# Designing a minibinder against pyruvate kinase

The target is pyruvate kinase from Neisseriaceae.

Target sequence: MNYWHMQIHPSGQAAEFAPHLAGILQRGIIGLGEWPQGAAAIRAFRETMQAGDIVAVKRGGQLVALVEVAGDAYTVSPDDDPDPHSRWMAHRRPVRVLDWADGSARIPHNRGTLVRCANADIDTSRIIRDWHHRVQAA

Starting binder: RLRWRGLSPAERLELARAILAEMKDDGFDEPTRRRFAARLDADVDAFLEEVERFDRKINGEIELLEQ

Predicted structure:
Amino acid sequence: MNYWHMQIHPSGQAAEFAPHLAGILQRGIIGLGEWPQGAAAIRAFRETMQAGDIVAVKRGGQLVALVEVAGDAYTVSPDDDPDPHSRWMAHRRPVRVLDWADGSARIPHNRGTLVRCANADIDTSRIIRDWHHRVQAA
Amino acid sequence: RLRWRGLSPAERLELARAILAEMKDDGFDEPTRRRFAARLDADVDAFLEEVERFDRKINGEIELLEQ
Repeated sequence: MNYWHMQIHPSGQAAEFAPHLAGILQRGIIGLGEWPQGAAAIRAFRETMQAGDIVAVKRGGQLVALVEVAGDAYTVSPDDDPDPHSRWMAHRRPVRVLDWADGSARIPHNRGTLVRCANADIDTSRIIRDWHHRVQAA
Repeated sequence: RLRWRGLSPAERLELARAILAEMKDDGFDEPTRRRFAARLDADVDAFLEEVERFDRKINGEIELLEQ
């Protein structure tokens, strides 16, 4: 089981997309688009991530939701998605929302679309692991 | 390990420009983005090394390129 943090938005449109993120997560979806420098992130998302993994969804340093990966990666054509706000997400995984962040929840300012939290001693990783443990104890 | 170092100079520049362009989406403020832009303009490899150090310190892992 791995922990991850992830930011989800079309390239260059983080601010415009932000109001729609919670609705997509409520549908039980996380995902990525396609972009020139994205091959490593897409591969990690499709091949390294597994069902049961825990993902903290964020916008910059602001936490949004903690989700559990519920199944395998799948691909979606834009023509098959009627929702213009999710149509850009070619690569997806089903998820369950475990908890919604309150408006004050933060992690250290970071970058990267998809990051595996390999070292539990790093502050970003520790905060996400502690969040998951609190959810499990509830 | 240090995957961007296998890129040609032109490819490194393209990667660096993409990273800089993404910093607004990543939540970096304008003064910080200006400092990174100046660094990139002066020395592409130094820019990539600084981003790598930031990512390693903050995230514990670096994913600048695929393997």

Every structure and effect on binding here is a computational prediction, not a measurement.

## Helix 3 and its surroundings

Q: Is complex formation predicted to be favoured or disfavoured by I58V?

A: Favoured, and this variant becomes the current lead. In helix 3, Val58 packs against target Asn110 and hydrogen-bonds through its backbone to Thr124, just as Ile58 did. The unchanged contacts leave the gain unexplained.

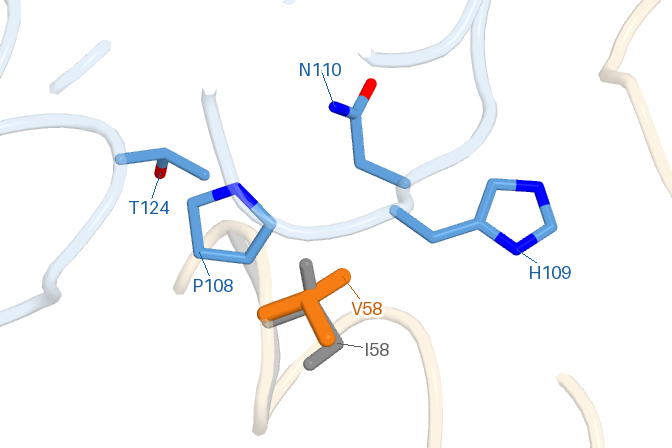
I58V near target Asn110 and Thr124, with the old side chain gray, the new one orange and target residues blue. Each close-up shows one of several predicted models, with close polar atoms joined by dashes; the text goes by what most predictions agree on, which may be fewer bonds.

Q: Could D26H with V58Y weaken the interaction?

A: Yes, it likely weakens it greatly. Asp26, in helix 1, hydrogen-bonds to target Gln7 and forms a salt bridge with Arg111. Histidine lacks that negative charge, and tyrosine adds bulk beside target Asn110. The variant has no reliable docked model, and either substitution could be responsible.

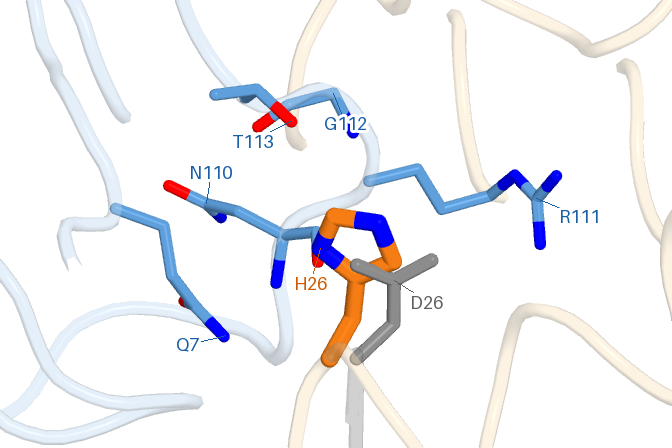
D26H near target Gln7 and Arg111.

Q: Is L64F predicted to strengthen or weaken binding?

A: Neither; predicted binding stays about the same, and Leu64 is kept. This tail leucine has no consistent target contact, and phenylalanine only grazes target Ala40, apparently too little to matter.

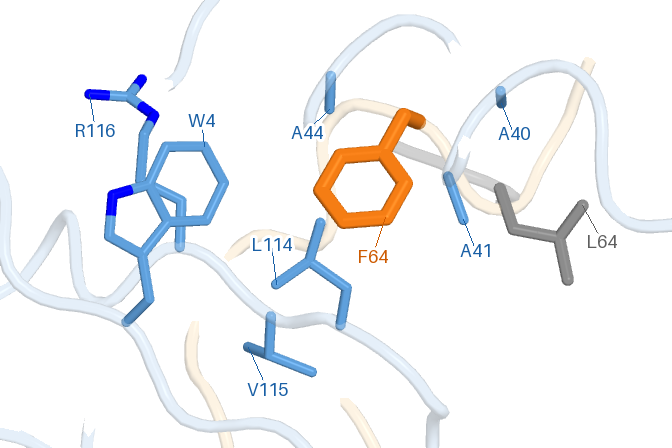
L64F near target Ala40 and Val115.

## Around target Arg111

Q: Would E22D with F54H bind any differently from the current lead?

A: Yes, far more weakly in the prediction, with no dependable placement. Glu22, in helix 1, only brushes target Trp35 and Arg111, while Phe54, in helix 3, packs against Asn110 and Arg111. A smaller, more polar ring may pack poorly there, but the pair cannot be separated.

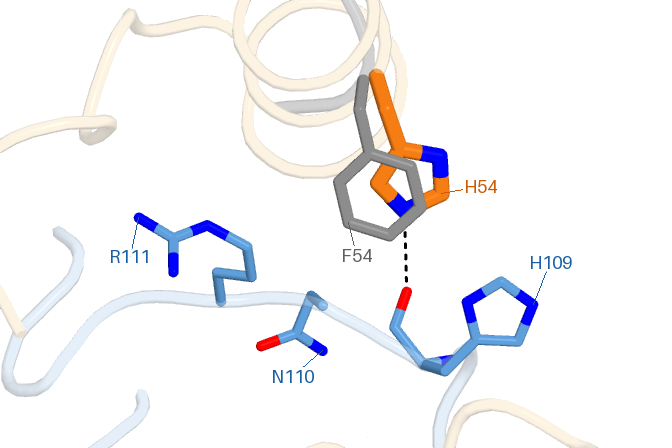
F54H beside target His109, Asn110 and Arg111.

Q: Is D26N with D55N a favourable change for binding?

A: No, it is predicted to be strongly unfavourable, and the docking becomes uncertain. Asp26 and helix 3's Asp55 both form salt bridges with target Arg111. Asparagine keeps their shape but removes the charge, suggesting that at least one negative partner matters.

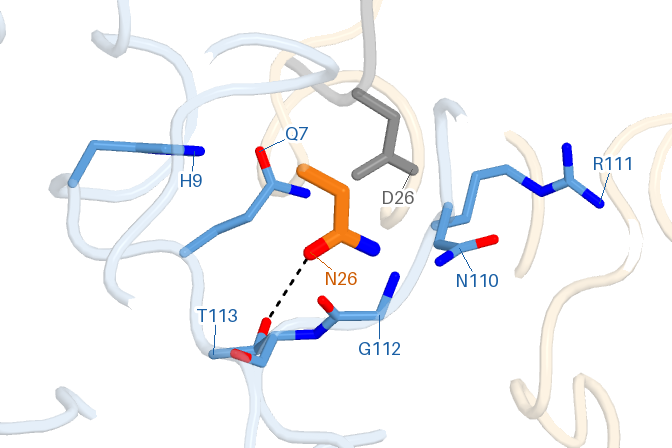
D26N near target Gln7 and Arg111.

Q: For binding, is N59T an upgrade or a downgrade?

A: A large predicted downgrade. Asn59, in helix 3, hydrogen-bonds to target His5 and the Arg111 backbone, and packs against Val115. Threonine retains only the packing; its shorter side chain probably cannot reproduce the amide's bonds.

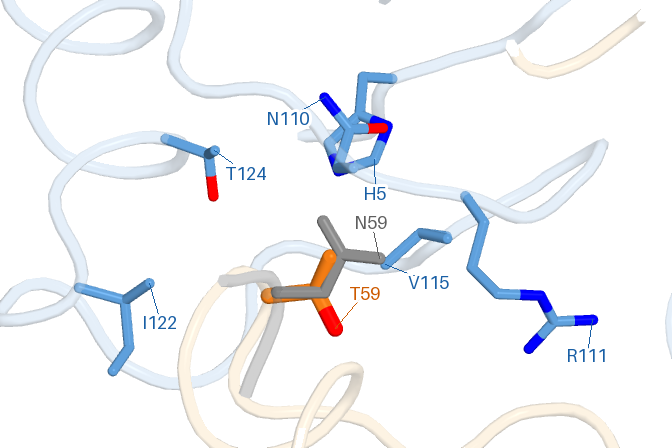
N59T among target His5, Arg111 and Val115.

## Helix 1 and the C-terminal tail

Q: Is complex formation predicted to be favoured or disfavoured by E22S with Q67T?

A: Favoured, and both enter the current lead. Ser22 still grazes target Arg111 but no longer Trp35. Whereas the terminal Gln67 had no lasting contact, Thr67 hydrogen-bonds to target Trp35 and, through its backbone, to Thr113. Binder Glu66 also gains hydrogen bonds to target Ala41 and Arg111. An anchored tail is a plausible explanation, though Ser22 may contribute.

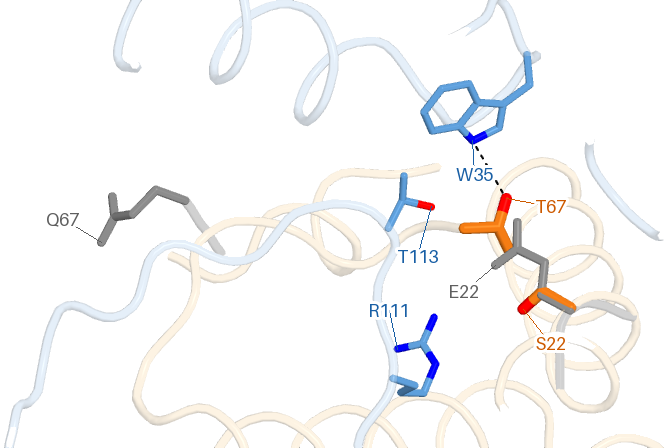
Q67T and E22S near target Trp35, Arg111 and Thr113, with the old binder laid onto the new pose.

Q: Could D26H with L65Q weaken the interaction?

A: Yes, severe weakening is predicted, with no trustworthy docked arrangement. Leu65, in the tail, has no regular target contact, so suspicion falls on the loss of Asp26's bonds to target Gln7 and Arg111, although D26H is again not isolated.

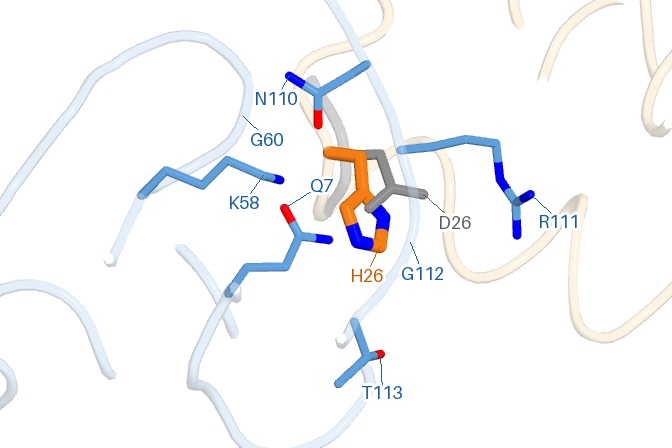
D26H near target Gln7 and Arg111, with the variant laid onto the earlier design's pose.

Q: Is E14L with G27H predicted to strengthen or weaken binding?

A: Predicted to weaken it greatly, leaving the binder's placement unresolved. Glu14, in helix 1, only skims target Gln37, and Gly27, in the following loop, skims His109. Such light contacts do not explain the result, though the turn may need glycine's flexibility.

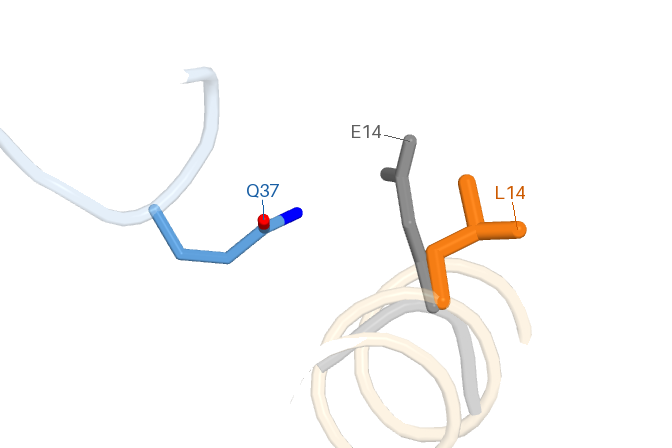
E14L near target Gln37, with the variant laid onto the earlier design's pose.

Q: Would L15I with E66T bind any differently from the current lead?

A: Yes, more strongly in the prediction, and both are carried forward. Ile15, in helix 1, brushes target Gln37 as leucine did. Thr66 keeps the backbone hydrogen bond to target Arg111 but gives up glutamate's packing on Gln37, Gly38, Ala40 and Ala41, and its bond to the Ala41 backbone. The contacts do not account for the gain, and neither substitution can be credited alone.

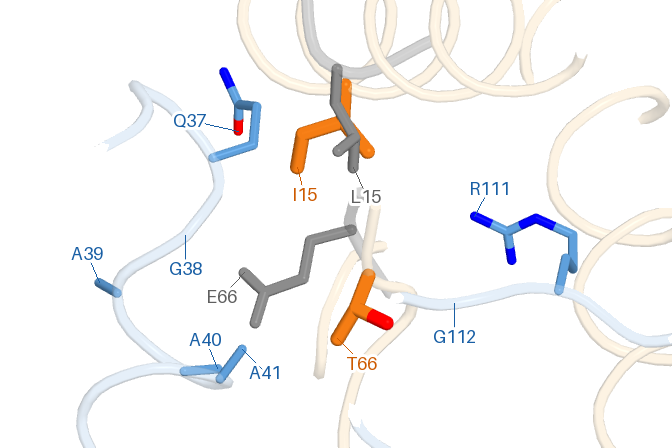
E66T and L15I near target Gln37, Ala40, Ala41 and Arg111.

Q: Is E63D a favourable change for binding?

A: No, it is predicted to be unfavourable. Glu63, in the tail, lightly touches target Arg116, while aspartate makes no persistent contact. The shorter side chain may hold its negative charge too far from the arginine.

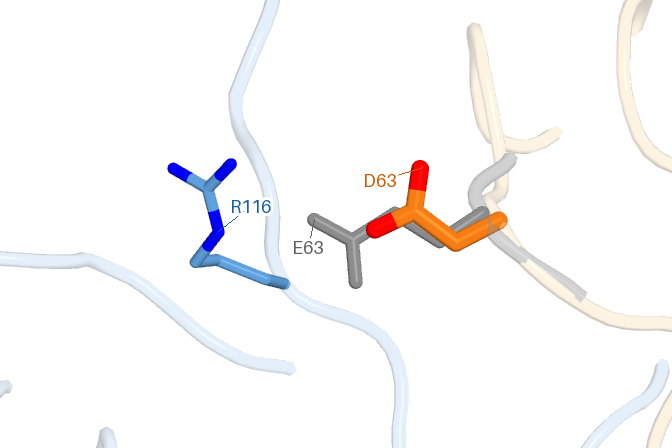
E63D near target Arg116.

Q: For binding, is D25E an upgrade or a downgrade?

A: A predicted downgrade. Asp25, in helix 1, packs against target His9, Gly12 and Ala14 and hydrogen-bonds to the Gly12 and Ala14 backbones. Glutamate keeps all this and adds a bond to the Gln13 backbone, so the contacts do not explain the decline. Its longer chain may fit less comfortably.

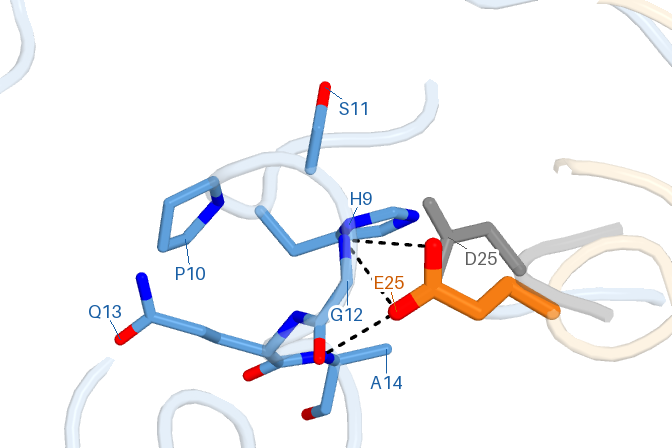
D25E beside the target stretch from His9 to Ala14.

## The central patch and its edges

Q: Is complex formation predicted to be favoured or disfavoured by N59G with T67Q?

A: Strongly disfavoured, with no convincing docked model. Glycine removes the amide that bonds to target His5 and Arg111, while glutamine replaces the threonine bonded to Trp35 and Thr113. Earlier leads tolerated Gln67, which points toward position 59, but both may contribute.

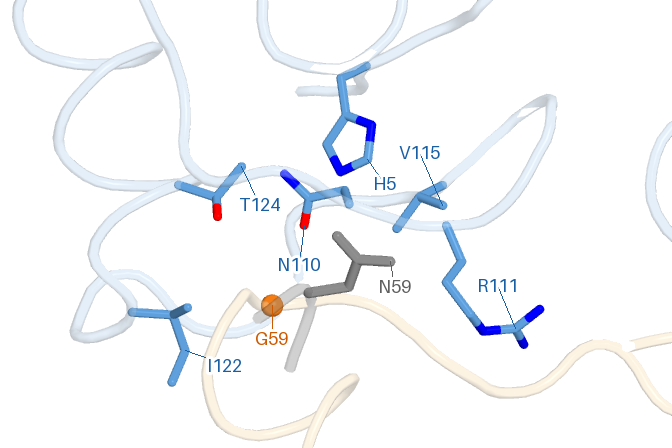
N59G near target His5, Arg111 and Val115.

Q: Could D55Y weaken the interaction?

A: Yes, it likely weakens it sharply, and no reliable pose remains. Asp55 packs against target Arg111 and pairs with its charge. Tyrosine is neutral and bulky, so it probably sacrifices the salt bridge and may crowd the site.

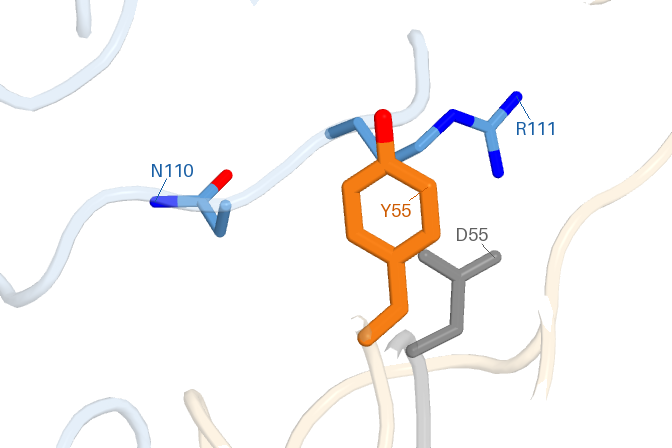
D55Y near target Asn110 and Arg111, with the variant laid onto the earlier design's pose.

Q: Is D26T with F28M predicted to strengthen or weaken binding?

A: Predicted to weaken it greatly, with the docking again uncertain. Threonine cannot replace Asp26's salt bridge to target Arg111, and flexible methionine lacks the flat ring that loop residue Phe28 rests against His109 and Arg111. Either loss could matter.

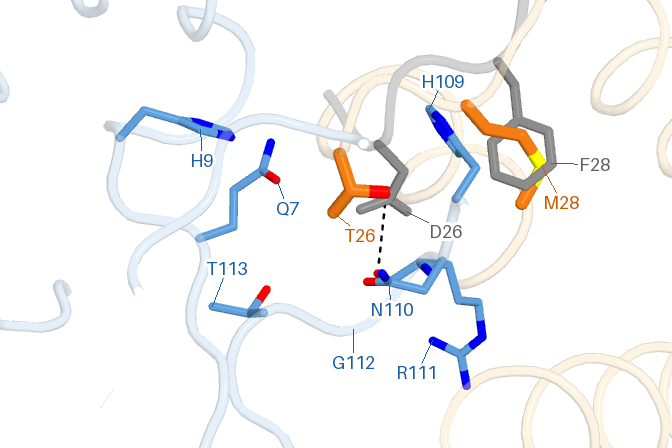
D26T and F28M near target Gln7, His109 and Arg111.

Q: Would K57M with G60D bind any differently from the current lead?

A: Yes, far more weakly in the prediction. Lys57, in helix 3, and Gly60, just beyond it, both graze target Ile122. Met57 loses that touch, while Asp60 packs against Cys117, Ala118, Asn119 and Ile122 and bonds to the Ala118 and Asn119 backbones. Meanwhile, binder Asp25 shifts toward target Ser11, losing its Ala14 contacts and its packing on Gly12. The new contacts may come at the cost of displacing the binder.

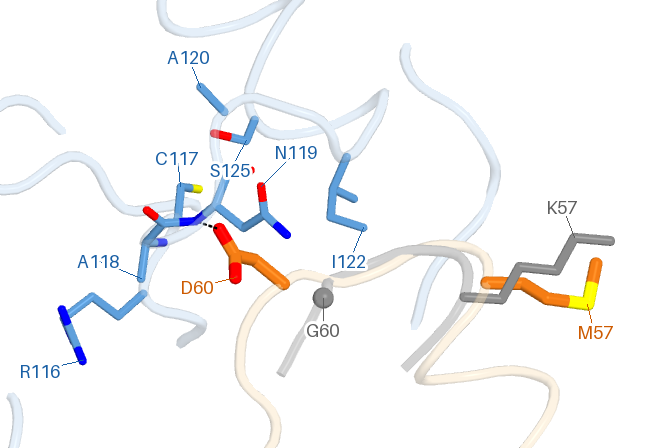
G60D and K57M near target Ala118, Asn119 and Ile122.

Q: Is T67H a favourable change for binding?

A: No, it is predicted to be strongly unfavourable. Thr67 hydrogen-bonds to target Trp35 and Thr113, whereas histidine keeps no stable contact. Like glutamine before it, histidine may be too large to seat the tail here.

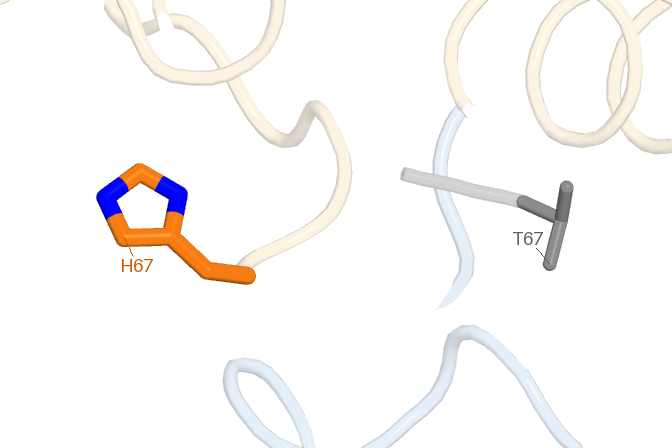
T67H, with the old binder laid onto the new pose and no target residue close enough to draw.

## What this target wants from a binder

The best design carries L15I, E22S, I58V, E66T and Q67T. It has a confidently modelled interface and is predicted to bind far better than the starting binder.

Final binder: RLRWRGLSPAERLEIARAILASMKDDGFDEPTRRRFAARLDADVDAFLEEVERFDRKVNGEIELLTT

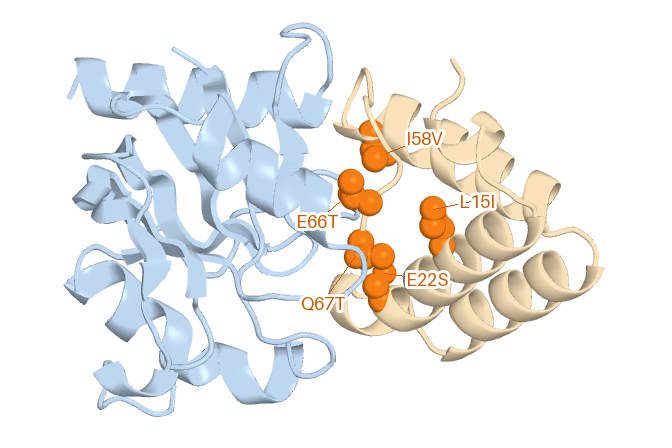
The whole final complex, with the target pale blue, the binder pale orange and side chains that differ from the start as orange spheres.

The predictions favour surrounding target Arg111 with negative charge from Asp26 and Asp55 and packing from Phe28, Val51 and Phe54. Of these, only Asp55 is changed alone, so the case for each of the others is less direct.

Nearby, they favour an asparagine at binder position 59 to bond with target His5 and the Arg111 backbone, a compact valine at 58 against Asn110, and a short aspartate at 25 against the loop around Gly12. In the tail, they favour threonine at 67 for target Trp35 and Thr113, and the longer glutamate at 63 near Arg116.

The predictions argue against neutralising the partners of Arg111, removing the amide at 59 or enlarging residue 67. They also counsel caution in replacing binder Gly27 or Gly60, though each is changed only in a pair. Extra contacts alone are a poor guide, since variants that add them can still be predicted to bind more weakly.